# Tuning a minibinder against shikimate kinase

The starting design is a 91-residue, three-helix minibinder set against a bacterial shikimate kinase. All structures and binding outcomes here are computational estimates, and none has been measured.

Target: MHIVLGAPGPGKSTVIALVASQLPQWVVLDWDALMKPAGLLAGADIPSTPSTWTTYAALVRTMVESVGPDRVVLFGVQTPDEMVDWPEATWTLLDCADDERQRRLEKRGEHAPGIVEAIEDAATYRRLGIFTIDGTTLTPAQVARNVIERVQSLG

Starting binder: SEEKEREFEEKAEKFQKAAAELFLFLFSISSDDDDDDDDKARKARELAKKKEEVRKKAKEVIDLAIASGMSLNVLFQYLYDLFQLARRRRQ

Co-folded model of the target and the binder:
């Protein structure tokens, strides 16, 4: 499977949609995509309810395994250490410079504590030493093209 | 063809229902630290059955999508929409 790791940033949903439209033989998943419908079934708001997170992760993992991990691209915020028992994955980090990340998040109305957390997460991810796409000067379409090229080059 | 599209929708609904049943089961057992060994074994067997059912339904839908030249991403968008609608229509 392919995992695309990225700290919170604008344009992620646009990148996911573009990648999905151009990889019709792949199932392109967002980690968060099932949280709302699963939360309605469970009677809980999953993002704000930490006691549901292990169960939600088990749901997402079962979907990946059932679909076939060799045809999955998963976008998320989970690190390799958090996914030890998952199918073997090729990792890509979507990154951008901290001042550009801050500027984009401010433009979208994000508040200072959330921006600080996103920058700290990005710094943590840079230390993982995984293949990185630097999106500092890229549009969402250009980011998507880089992701598609990586997925297609590795099969 | 319209017949292939109807068959896809039927299989996608079965996959979605199996996934919803799995999630509800996982959620129902997530808090039971007090279970004895027989209860844990029974829940593990039932969990394995539900996972296998999801796997079988996923294979059926994916095989049909491939045979029909469909994008596999329609599977998740379709299931996401049905998953929301199915909760309202289970009554």
């Amino acid at each position: 499977m392919h995992i695309v790791l990225g700290a919170p940033g604008p344009g992620k949903s646009t990148v996911i949609a573009l990648v999905a439209s151009q990889l019709p033989q792949w199932v392109v998943l967002d980690w968060d995509a099932l949280m709302k419908p699963a939360g309605l079934l469970a009677g809980a708001d999953i993002p704000s309810t930490p006691s549901t997170w292990t169960t939600y992760a088990a749901l997402v993992r079962t979907m990946v395994e059932s679909v076939g991990p060799d045809r999955v691209v998963l976008f998320g915020v989970q690190t390799p250490d958090e996914m030890v028992d998952w199918p073997e994955a090729t990792w890509t980090l979507l990154d951008c410079a901290d001042d550009e990340r801050q500027r984009r998040l401010e433009k979208r109305g994000e508040h200072a504590p959330g921006i600080v957390e996103a920058i700290e997460d990005a710094a943590t991810y840079r230390r993982l030493g995984i293949f990185t796409i630097d999106g500092t000067t890229l549009t969402p379409a250009q980011v998507a093209r880089n992701v598609i090229e990586r997925v297609q080059s590795l099969g | 063809s319209e017949e292939k599209e109807r068959e896809f929708e039927e299989k996608a609904e079965k996959f979605q229902k199996a996934a919803a049943e799995l999630f509800l089961f996982l959620f129902s057992i997530s808090s039971d630290d007090d279970d004895d060994d027989d209860d844990k074994a029974r829940k593990a067997r039932e969990l394995a059955k539900k996972k296998e059912e999801v796997r079988k339904k996923a294979k059926e839908v994916i095989d049909l999508a491939i045979a029909s030249g469909m994008s596999l991403n329609v599977l998740f968008q379709y299931l996401y929409d049905l998953f929301q609608l199915a909760r309202r229509r289970r009554q």

Target residues are always labeled as such; all others are the binder's. Helix 1 lays F23, L24, L26 and F27 against target helices around A38–A42 and T55–L59. Helix 2 reaches target T62, S66 and V67. At the start of helix 3, L72 and N73 hydrogen-bond to the target backbone around P24–V28, and F76, Y80, F83 and R87 continue across target L29 to L41.

Each mutant is compared with the baseline, the leading design at that point.

## 1. R87A

R87, on helix 3, rests against target L40. The R87A mutant is predicted to engage the target more strongly than the starting design, and it becomes the baseline. Alanine touches both target L40 and L41, while R55 gains a salt bridge to target E65. A small nonpolar group probably suits these leucines better than a long, charged one.

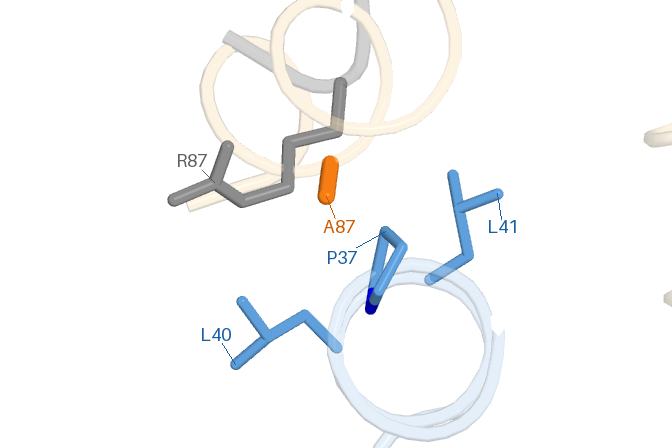
R87A beside target P37, L40 and L41, with the old side chain gray, the new one orange and target residues blue. Throughout, dashed lines are the polar contacts of just the one model drawn; the description keeps to bonds found in a majority of the models.

## 2. L26V

L26, on helix 1, only grazes target T55 and A58. L26V greatly weakens predicted binding and is dropped. Valine packs on target T55, but F23 loses that contact and the R55 salt bridge disappears. Shorter and branched near the backbone, valine may sit poorly in this helix and shift its neighbors.

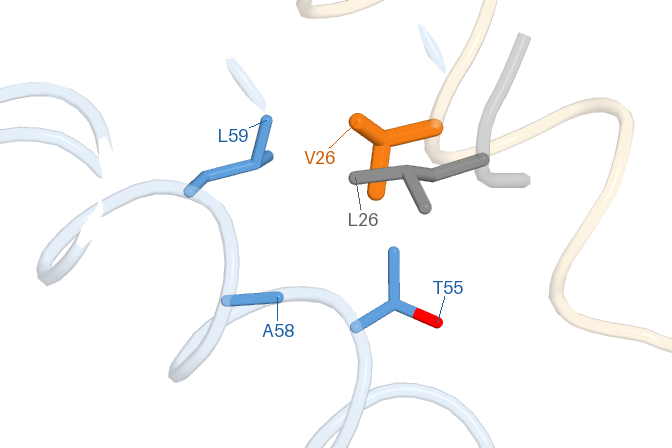
L26V with target T55, A58 and L59.

## 3. F83I

F83, on helix 3, covers target L34, P37 and L41. With F83I, the modeled association is disfavored, so phenylalanine stays. Isoleucine reaches the same residues, although helices 1 and 2 lose contacts. The broad ring plausibly fills this hydrophobic patch more completely.

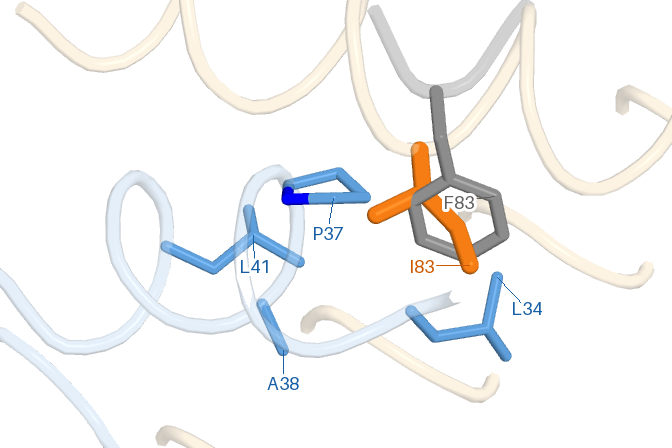
F83I with target L34, P37, A38 and L41.

## 4. I62V + L72N

I62, on helix 2, brushes target R71. L72 lies against target Q25 and V27 and makes a backbone hydrogen bond with target P24. On this prediction, the pair would make binding much weaker, and neither swap is kept. V62 still brushes target R71, whereas N72 retains only target V27, losing the backbone bond. That points toward position 72, though the swaps are not tested separately.

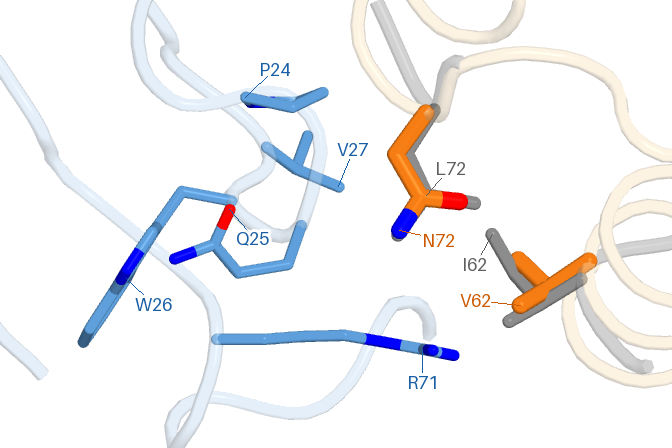
I62V + L72N with target P24, Q25, W26, V27 and R71.

## 5. F27V + S71N

F27, on helix 1, contacts target A42, A44, T52 and T55, and S71, in the loop before helix 3, touches target P24. This mutant is expected to engage the target far more strongly than the baseline, and both swaps carry forward. Valine keeps only target A42, while asparagine holds target P24 and adds a hydrogen bond to the backbone of target A20. Relief of crowding or the new bond could be responsible, but neither swap can be credited alone.

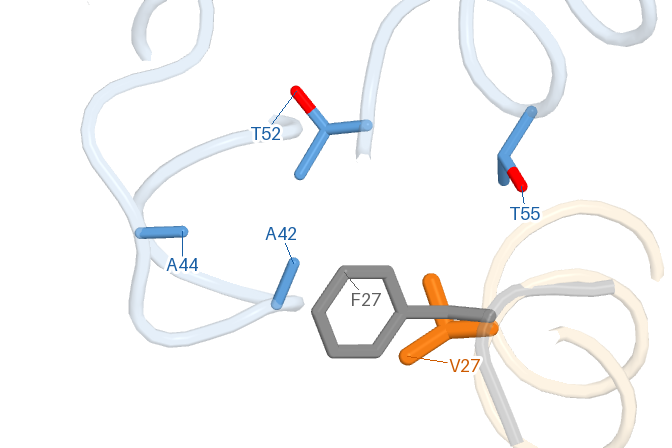
F27V, one of the two swaps, with target A42, A44, T52 and T55.

## 6. A19L

A19, on helix 1, scarcely reaches target L59 and M63. A19L strengthens predicted binding and joins the baseline. Leucine packs against target M63, which also gains F76 as a partner while losing F15. The larger side chain probably fills hydrophobic space that alanine leaves open.

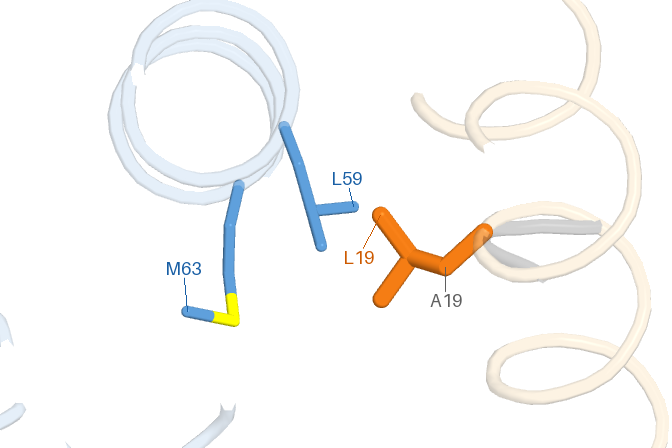
A19L with target L59 and M63.

## 7. F23L + R55K

F23, on helix 1, spans target A38, L41, A42, T55 and L59, while R55, on helix 2, skims target S66. The computed association of this mutant is about on par with the baseline, which stands. Leucine gives up target A42 and T55, L26 picks up the latter, and lysine settles against target S66. These small losses and gains may balance.

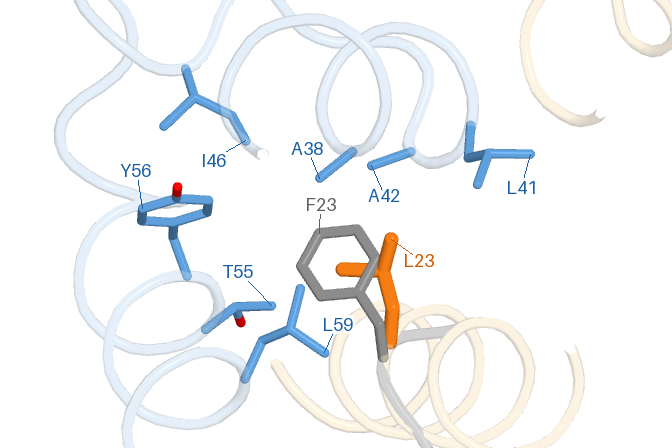
F23L, one of the two swaps, with target A38, L41, A42, I46, T55, Y56 and L59.

## 8. E5R

E5, early in helix 1, has no lasting contact with the target. On this prediction, E5R would make binding essentially no different, and it is not adopted. Arginine also stays clear of the target, so the charge reversal is probably too distant to matter.

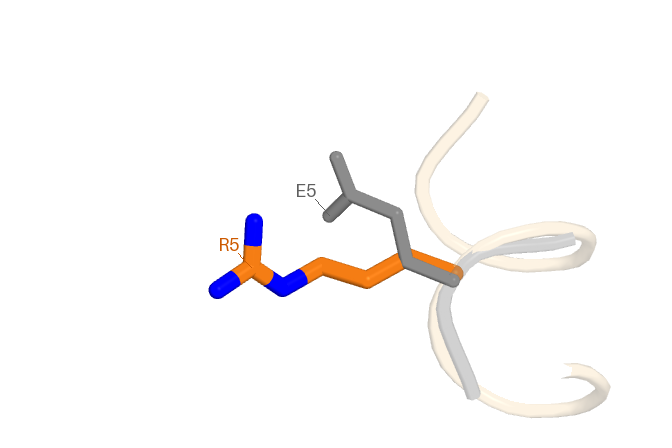
E5R, with no target residue near enough to draw.

## 9. R55K

R55 makes only glancing contact with target S66. The R55K mutant is predicted to engage the target about as strongly as the baseline, so arginine remains. Lysine packs on target S66 with no other contact changing. The two long, positive side chains appear interchangeable here.

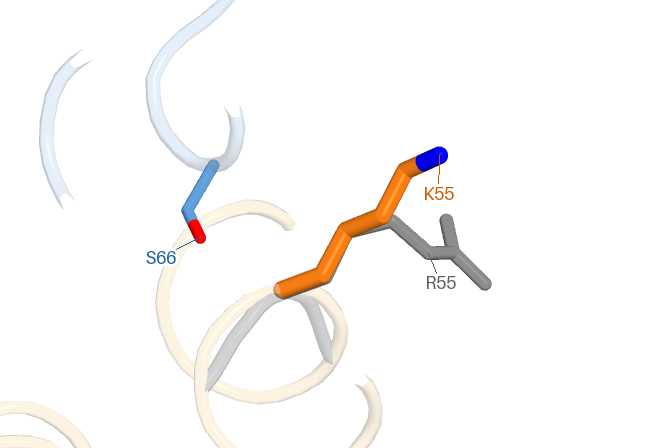
R55K beside target S66.

## 10. N71L

N71 touches target P24 and hydrogen-bonds to the backbone of target A20. N71L weakens modeled binding and is discarded. Leucine keeps target P24, but its side chain cannot form the bond, and N73 also loses its bonds to the backbone of target L23 and W26. The disturbance to this polar network may explain the cost.

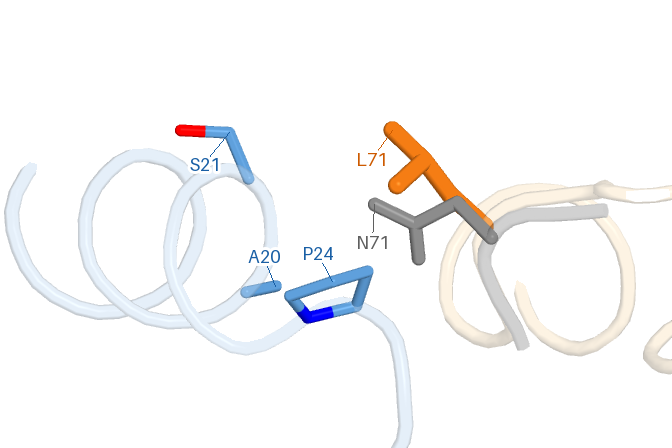
N71L with target A20, S21 and P24.

## 11. N71M

The same asparagine, with its links to target A20 and P24, now becomes methionine. The predicted association roughly matches the baseline, and N71 is retained. Methionine also loses the bond to target A20, so that bond seems dispensable. Unlike leucine, it preserves the bond from N73 to target W26, though not to target L23, and helix 1 gains contacts. Its flexible, unbranched chain may be easier to accommodate.

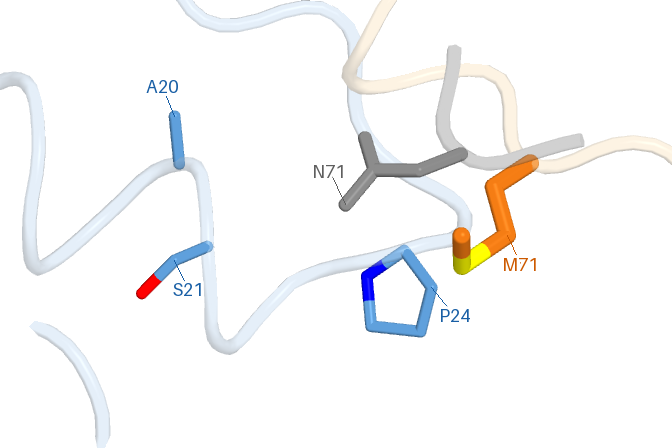
N71M with target A20, S21 and P24.

## 12. F23L

F23, lying across target A38, L41, A42, T55 and L59, is now swapped alone. On this prediction, F23L would leave binding much the same, so the baseline holds. Leucine again keeps target A38, L41 and L59, with L26 taking up target T55. This site seems to need hydrophobic bulk without requiring a ring.

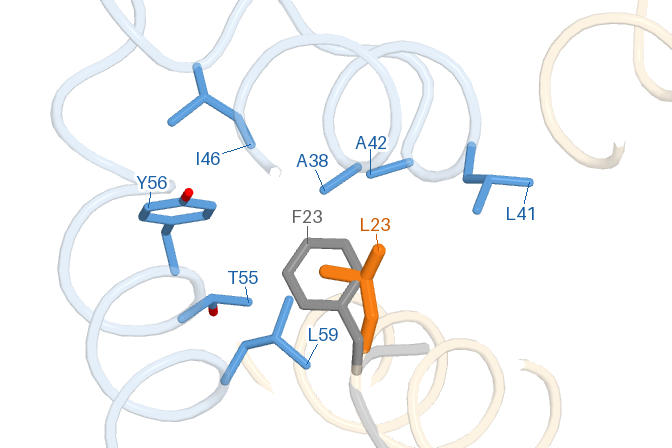
F23L with target A38, L41, A42, I46, T55, Y56 and L59.

## 13. L19M

L19 sits against target M63. The L19M mutant is expected to engage the target about as strongly as the baseline, and leucine stays. Methionine reaches target L59 as well as M63, without evident benefit. Either side chain probably fills the space adequately.

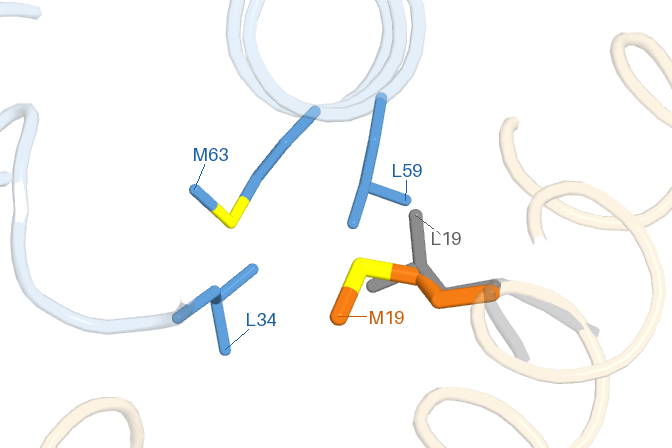
L19M with target L34, L59 and M63.

## 14. S1G + R55K

S1, at the amino terminus, makes no steady target contact, and R55 lightly touches target S66. The pair leaves computed binding about unchanged and is not carried forward. Glycine remains away from the interface and lysine again meets target S66, consistent with R55K alone.

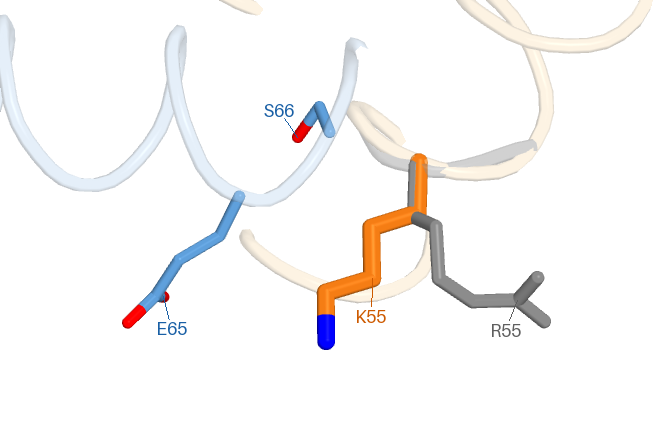
R55K, one of the two swaps, with target E65 and S66.

## 15. L22F + L72E

L22, on helix 1, contacts target T62. L72 bonds to the backbone of target P24 and lies against target Q25 and V27. With both swaps, the predicted association is strongly disfavored, and the baseline stands. F22 keeps target T62. E72 forms a salt bridge with target R71 but loses all of leucine's contacts, and the bonds from N71 to target A20 and N73 to target L23 also go. As in mutant 4, a polar residue at 72 seems to unseat this region, although L22F may contribute.

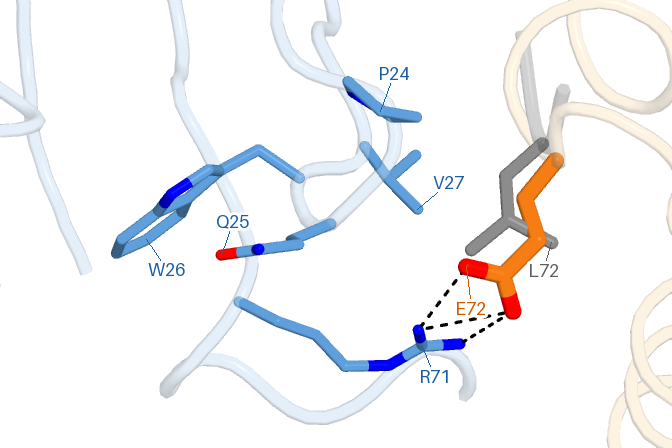
L72E, one of the two swaps, with target P24, Q25, W26, V27 and R71.

## What this target wants from a binder

The best design overall is mutant 6, which carries A19L + F27V + S71N + R87A and is predicted to bind far more strongly than the starting design, with a confidently modeled interface.

Final binder: SEEKEREFEEKAEKFQKALAELFLFLVSISSDDDDDDDDKARKARELAKKKEEVRKKAKEVIDLAIASGMNLNVLFQYLYDLFQLAARRRQ

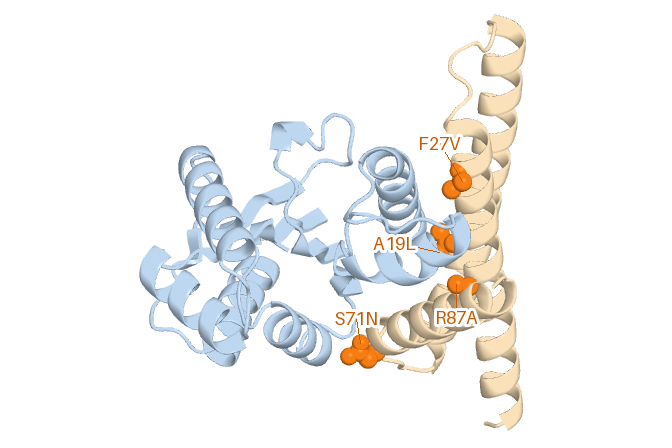
The final complex, with the target pale blue, the binder pale orange and side chains that differ from the start shown as orange spheres.

The predictions favor hydrophobic side chains sized to the target's helical surface: leucine or methionine at 19 against target M63, phenylalanine or leucine at 23, leucine at 26, and phenylalanine at 83 over target L34, P37 and L41. Alanine is preferred to arginine at 87, beside target L40 and L41. Valine at 27 is supported only in combination with S71N.

Around target A20–V28, the models favor leucine at 72, with its backbone bond intact, and asparagine or methionine at 71. N73 supplies hydrogen bonds to the target backbone and F76 and Y80 add aromatic packing, though these positions are never varied. Positions 1, 5 and 55 tolerate the swaps tried.

The predictions argue against valine at 26, isoleucine at 83 and leucine at 71. They also suggest avoiding polar residues at 72, even one that gains a salt bridge, although that evidence comes only from paired swaps.